# Tuning an antibody Fv against a NIPSNAP family protein

The target is a NIPSNAP family protein from Kushneria aurantia: MMVTCCLRYVIDPLKVADFEHYAKLWIPLVEKFGGQHHGYFLPHEGANNIAVAMFSFPSLAEYEAYRAKASTDPECQAAMEHYEKTQCYFSYERSFMRPVFD

The starting Fv, with its heavy chain (HC) and light chain (LC) each numbered sequentially: VH: QVQLKQSGPGLVQPGGSLSITCTVSGFYLSNYNFHWVRQSPGKGLEWLGVIEQDGNTEYNTPFTSRLSINKDNSKSQVFFKMNSLQSNDTAIYYCARGRFWMDDSLPYWGQGTLVTVSA VL: DIQMTQSPVILSVSPGERVSFSCRASQSVDQFLHWYQQRTNGSPRLLIKYTSTLASGIPSRFSGSGSGTDFTLSINSVESEDIADYYCQQSAFNPLTFGAGTKLELK

Folding the sequences together gives this model.
């Protein structure tokens, strides 16, 4: 069953540019391992510290396979190091949802 | 810079309880998994358990009945509690932080807390 | 639980020599094998992650290789600061498990 991973980040509002770079690294990396990325959505009007991202996989099993492959992938490791160096968000929540398209 | 600083007692009576606080800095605790590992002459390095970034815990099977790991993200503290200590629980206890994104290699370790259980 | 067997127990070498540490898993751990250095009175220090990737700040004289059940840590030219115990650790299965260690000493 197709699943959509929804991420809600509490970002550091002083590091939005670092978070935007983090987002640009991860969009193609999720797709590299078979995910469909629906984008990152950064603050515009309203709260200045909340960002959302969504991407889908054909199943939870394929999402878990993605996580395993990403842990040893050099490009994913570099994206993880970007977060490590910048600390651009304070926290995140991950939810798996059933998508409805059409 | 990343730092993990441990507290806790050095001497415990048989049957007593052990509490260690790991206070962290240089990162946001809410985004990382945190592990506890002990080291003894008899069993070497022994993984005790983990508290995940979301607060879920997993304990090594021999310790499930007497081990509790908790955290307070706002205080940047992880709490280790073990009950019913006996002499074979004498060891150095470490907190350790995983790498971002749950890879379970352990790049950062506390200084260790020597715990002696004596009669 | 996955048993991690390290050999030998003690390695004695001269400065400048190449040395290799062996670690064997009781079943395949794929690439999920990590190496640590522990100096006297110190905490473990991550050297190698995922079989062969140097951890941040680790000198290039350290390297790792292997897969599945058989793994090797190598120091291509031993220095006096390398006197320590060396441990392997698998992360393919919980509980995480460590080898018993290999002590490196200089002659």

All structures and effects here come from a computer's assessment of the predicted interface, not from measurement.

## The loops facing the target's helices

We begin with HC F27Y + HC R99Y + LC Y50A. HC Phe27 grazes target Gln87, HC Arg99 brushes target Ser71, Gln77 and Met80, and LC Tyr50 lies against target Ser71 and Thr72. The variant scores far below the starting design, which stays as the parent sequence. No reliable complex is predicted. Losing the LC Tyr50 ring is the likeliest cause, since it has the only substantial contacts of the three, but the swaps are not tested separately.

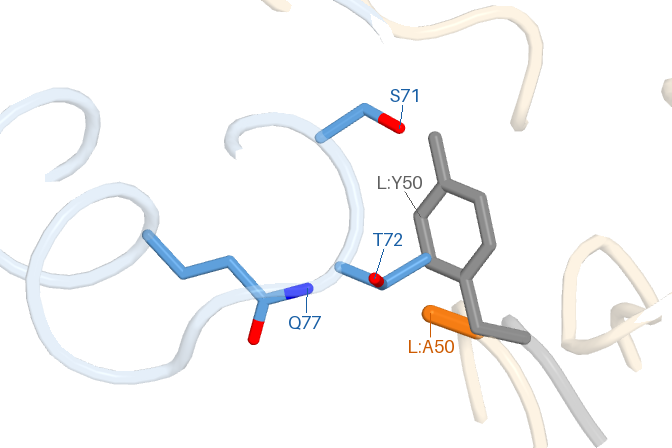
LC Y50A, with the old side chain in gray, the new one in orange, and target Ser71, Thr72 and Gln77 in blue. Here and below, any dashes link polar atoms that lie close in one sampled model; the text counts only contacts that most of the models share.

Next comes HC R99S + HC F100W + LC F32T. HC Phe100 rests against target Met80, Tyr83 and Tyr89, while HC Arg99 and LC Phe32 only skim the surface around target Ser71. The result is about level with the parent sequence, so the swaps are not kept. HC Trp100 holds target Met80 and Tyr83 and trades Tyr89 for Tyr22 and Trp26. HC Ser99 has no lasting contact, and LC Thr32 just reaches target Thr72. This hydrophobic patch seems to have room for a larger ring.

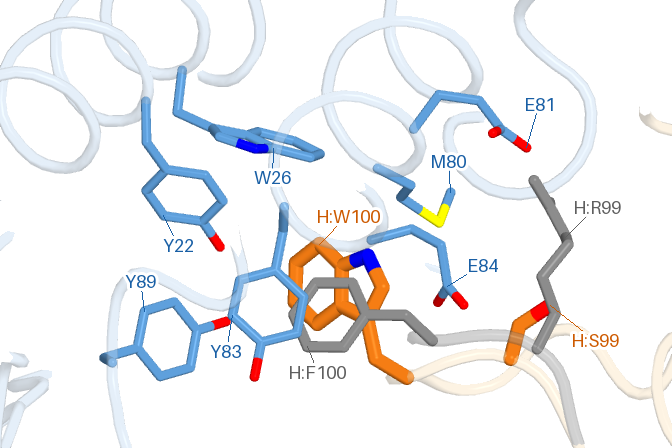
HC F100W + HC R99S, with target Tyr22, Trp26, Met80, Tyr83 and Tyr89 among the residues shown.

In HC S30K + LC F32L + LC Y50R, the serine being replaced hydrogen-bonds to the backbone of target Phe90, and both LC rings face target Ser71 and Thr72. The predicted effect is strongly negative, and the Fv cannot be placed with confidence. Long, charged side chains may be poor substitutes for a compact hydroxyl and a flat ring, though no one swap can be blamed.

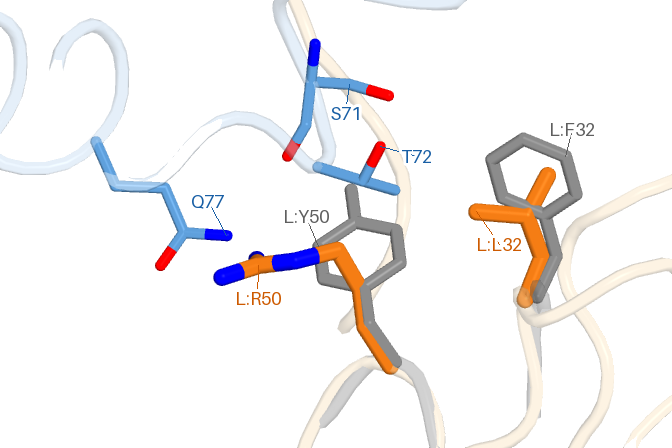
LC Y50R + LC F32L, laid onto the parent sequence's pose beside target Ser71, Thr72 and Gln77.

HC G26T + HC F100Y + LC T53S alters the ring that meets target Met80, Tyr83 and Tyr89, along with a glycine close to target Gln87 and a threonine close to target Gln77. It ranks far worse, leaving no trustworthy pose. Since tryptophan fits at HC 100, size alone is an unlikely explanation. The tyrosine hydroxyl may be awkward to bury, or the first HC loop may need the backbone freedom of glycine.

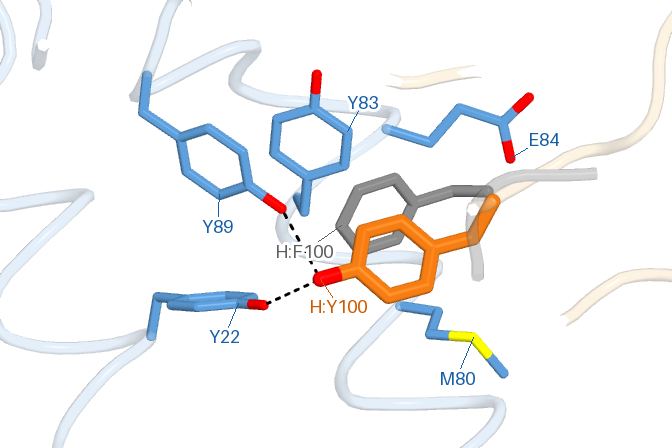
HC F100Y among target Tyr22, Met80, Tyr83, Glu84 and Tyr89.

HC W101L replaces an indole that touches target Trp26, Tyr66, Arg67, Ala70 and Met80. This variant scores above the parent sequence and takes its place. HC Leu101 keeps target Trp26 and Met80, reaches Tyr92, and hydrogen-bonds through its backbone to Arg67. Elsewhere, HC Asn31 loses its packing against target Tyr83 but retains the hydrogen bond. The smaller hydrophobic side chain probably lets the loop settle where its backbone can take part.

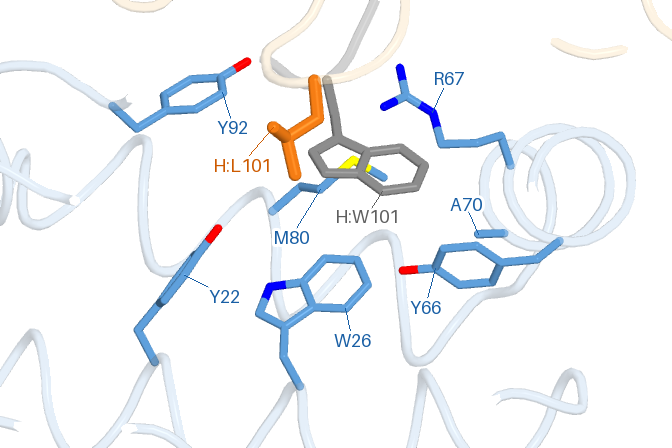
HC W101L with target Trp26, Tyr66, Arg67, Ala70, Met80 and Tyr92.

With that leucine in place, the next round tries HC D104Y, at an aspartate in only glancing contact with target Ser71. The effect is large and negative, and the modelled complex becomes uncertain. So light a contact does not explain this. The aspartate may help shape the third HC loop, or a tyrosine may not fit there.

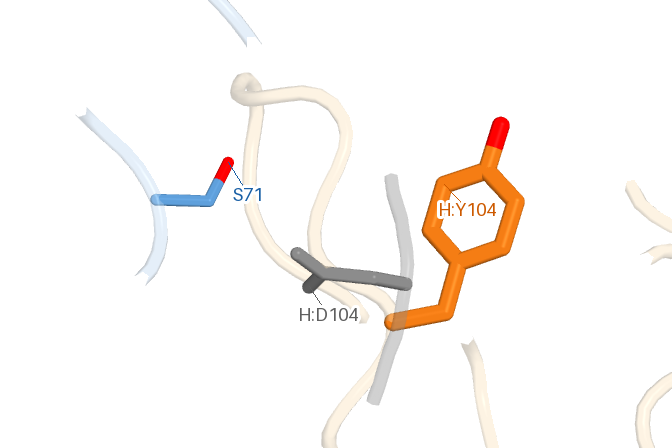
HC D104Y next to target Ser71.

## Around target Glu84, the strand and the Met80 patch

HC N31F + HC Y32N + HC L101R changes the leucine on target Trp26 and Met80 together with two residues of the first HC loop. HC Asn31 hydrogen-bonds to target Tyr83 and the backbone of Tyr89, Phe90 and Tyr92. HC Tyr32 lies on target Tyr83 and Glu84 and bonds to Glu84 and Gln87. The variant falls far below the parent sequence, with no dependable pose. Each swap could contribute: a phenyl ring cannot replace an amide's hydrogen bonds, asparagine lacks tyrosine's reach, and arginine brings charge to a greasy patch.

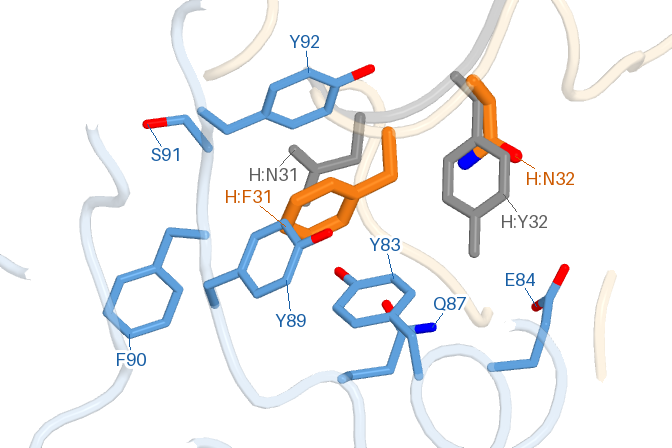
HC N31F + HC Y32N, overlaid on the parent sequence's pose near target Tyr83, Glu84, Gln87, Tyr89, Phe90 and Tyr92.

The following round is HC Y28Q + HC S30T + HC R99K. HC Tyr28 covers target Gln87 and Phe90, its backbone bonding to Gln87, while HC Ser30 and HC Arg99 now bond to the target backbone at Phe90 and Ser71, respectively. This combination ranks much worse, and its placement is unresolved. Removing the aromatic cover of target Phe90 is a plausible cause, although even the two conservative swaps could upset hydrogen-bond geometry.

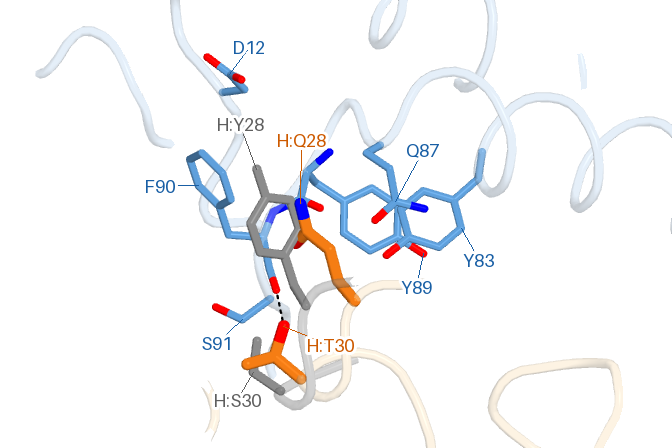
HC Y28Q + HC S30T beside target Gln87, Tyr89, Phe90 and Ser91.

HC R97L exchanges the arginine that forms a salt bridge with target Glu84. It scores far below the parent sequence, and no convincing complex emerges. Here the swap stands alone, so the loss belongs to this position. Leucine presumably leaves the glutamate without a countercharge.

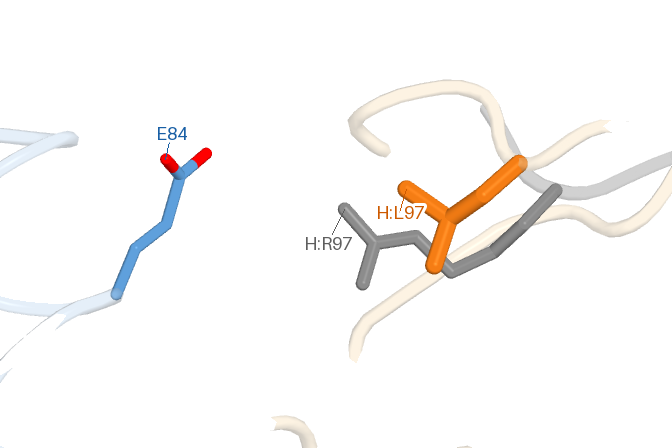
HC R97L opposite target Glu84.

Then comes HC N33Y + HC L101Q + LC F32Y. HC Asn33 has no consistent partner, HC Leu101 sits against target Trp26, Met80 and Tyr92, and LC Phe32 now leans on target Ala68. The predicted effect is sharply negative. HC Gln101 bonds to target Arg67 through both backbone and side chain but loses the leucine's packing, and HC Phe100 loses a contact with target Tyr22. LC Tyr32 bonds to the backbone of target Ala68, while HC Tyr33 finds no steady partner. The added hydrogen bonds apparently do not pay for the lost hydrophobic contact.

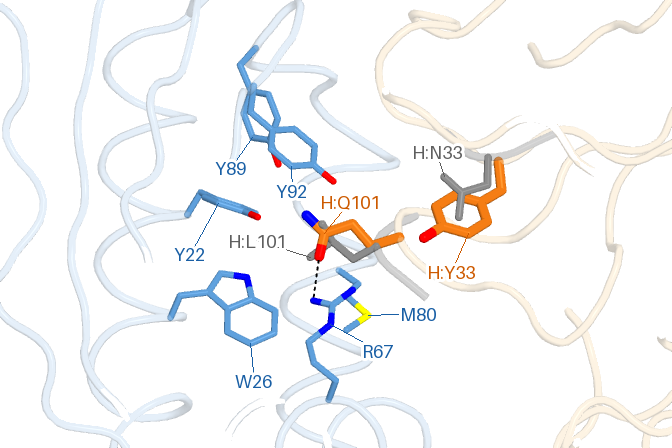
HC L101Q + HC N33Y with target Tyr22, Trp26, Arg67, Met80, Tyr89 and Tyr92.

HC S30D + HC R99Q + LC T53A revisits the serine and arginine bonded to the backbone of target Phe90 and Ser71, plus the threonine near target Gln77. It ranks worse than the parent sequence. HC Asp30 rests against target Ser91 without the serine's hydrogen bond, and neither HC Gln99 nor LC Ala53 keeps hold of the target. Losing the bonds to the target backbone is a reasonable explanation.

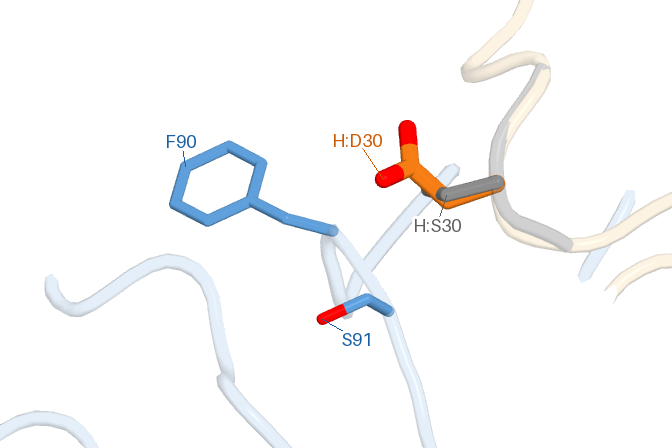
HC S30D beside target Phe90 and Ser91.

## The LC rim and the bases of the HC loops

In HC F34V + HC P107A + LC T53Q, neither HC residue has a stable contact with the target, and LC Thr53 merely grazes target Gln77. The predicted effect is positive, and all three swaps join the parent sequence. The new HC side chains still make no steady contact, and LC Gln53 only brushes target Thr72 and Gln77.

The larger changes lie elsewhere. HC Met102 gains packing against target Trp26, and HC Asp103 against target Met80. On the other hand, HC Tyr28 loses its backbone bond to target Gln87, HC Phe100 leaves target Tyr22, HC Leu101 leaves target Tyr92, and HC Arg99 comes near the like charge of target Arg67. This mixed picture does not clearly explain the gain. The HC swaps may reseat the loops from beneath, but none of the three can be credited alone.

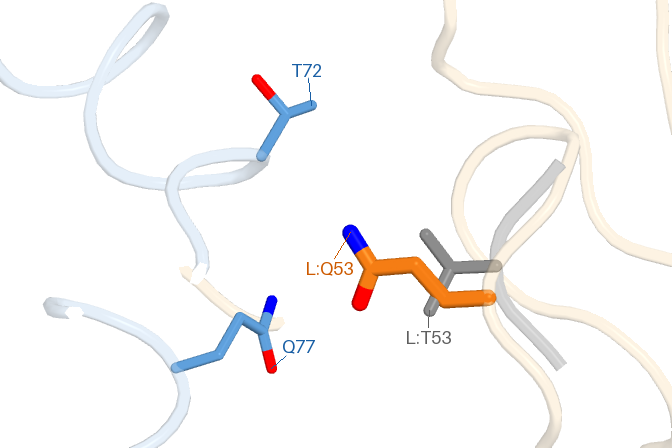
LC T53Q near target Thr72 and Gln77.

LC Y50F takes the hydroxyl off the ring that lies against target Ser71 and Thr72. The ranking is essentially unchanged, and tyrosine stays. Phenylalanine makes the same contacts, which suggests that the ring does the work. Meanwhile HC Arg99 leaves target Arg67 for Gln77, and HC Asp103 loses target Met80.

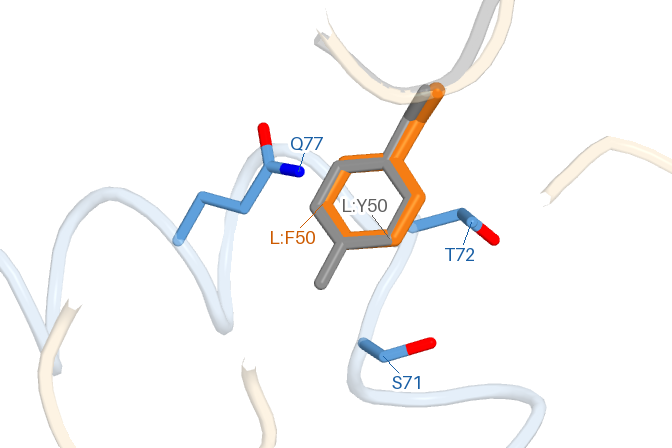
LC Y50F with target Ser71, Thr72 and Gln77.

## The contacts around target Tyr92

HC Q53N shortens by one methylene the glutamine that lies against target Tyr92. The variant scores far below the parent sequence. HC Asn53 makes a hydrogen bond to that tyrosine in place of the packing, so the longer side chain's surface contact seems to be worth more than the polar bond.

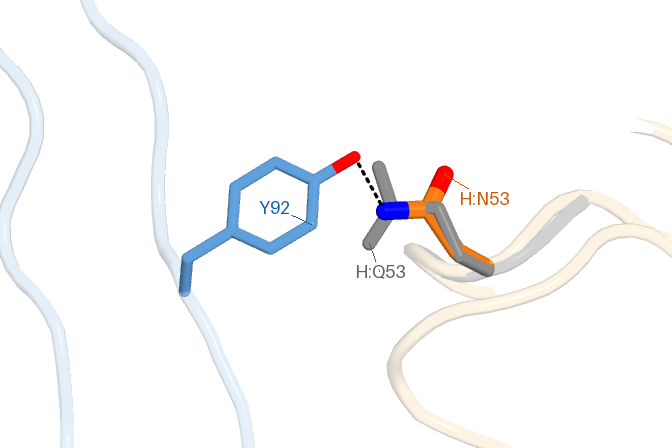
HC Q53N beside target Tyr92.

HC Q53D + HC L101Q + LC Q31P changes the same glutamine, the leucine on target Trp26 and Met80, and an LC glutamine that skims target Thr72. It ranks far worse and is not kept. HC Asp53 also trades packing for a hydrogen bond to target Tyr92. HC Gln101 keeps target Met80 and the backbone bond to Arg67, and bonds to Tyr22 and Tyr89, but loses Trp26. LC Pro31 settles against target Thr72. Polar bonds again look like a poor exchange for packing against aromatic rings, though each swap's share is unknown.

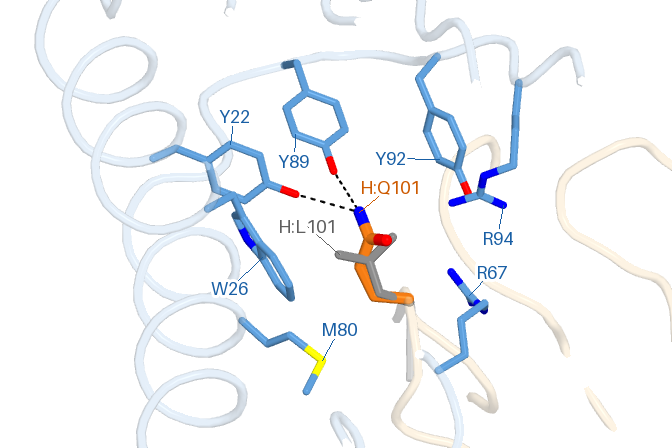
HC L101Q among target Tyr22, Trp26, Arg67, Met80, Tyr89 and Tyr92.

## The whole interface

The best design carries HC F34V + HC W101L + HC P107A + LC T53Q. It ranks far better than the start, and its interface is predicted with confidence.

Its sequence is: VH: QVQLKQSGPGLVQPGGSLSITCTVSGFYLSNYNVHWVRQSPGKGLEWLGVIEQDGNTEYNTPFTSRLSINKDNSKSQVFFKMNSLQSNDTAIYYCARGRFLMDDSLAYWGQGTLVTVSA VL: DIQMTQSPVILSVSPGERVSFSCRASQSVDQFLHWYQQRTNGSPRLLIKYTSQLASGIPSRFSGSGSGTDFTLSINSVESEDIADYYCQQSAFNPLTFGAGTKLELK

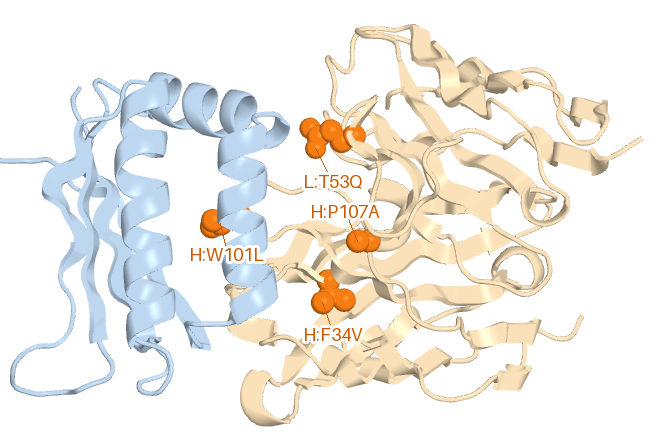
The final complex, with the target in pale blue, the Fv in pale orange, and side chains that differ from the start as orange spheres.

The predictions favor hydrophobic side chains over the target's Trp26, Met80 and Tyr83 patch: an aromatic at HC 100, leucine in preference to tryptophan at HC 101, and HC Met102 alongside. Next to this they favor a polar network, with HC Arg97 and HC Tyr32 engaging target Glu84, and the small, neutral HC Ser30 and HC Asn31 bonding to the target backbone around Phe90. Within that network, only the arginine is tested alone.

Along the strand, HC Tyr28 covers target Phe90, and HC 53 appears to need glutamine's length to lie against target Tyr92. At the rim, either tyrosine or phenylalanine at LC 50 suits target Ser71 and Thr72, while LC Phe32 meets target Ala68 and LC Lys49 bonds to target Gln77. Positions with little direct contact also deserve attention, since changes there move the ranking in both directions.

The predictions argue against breaking the salt bridge, shortening HC Gln53 or putting tyrosine at HC 104. Less directly, they disfavor polar or charged side chains at HC 101, replacing HC Ser30, and removing the ring at LC 50. On this surface, avoid giving up packing just to gain a hydrogen bond.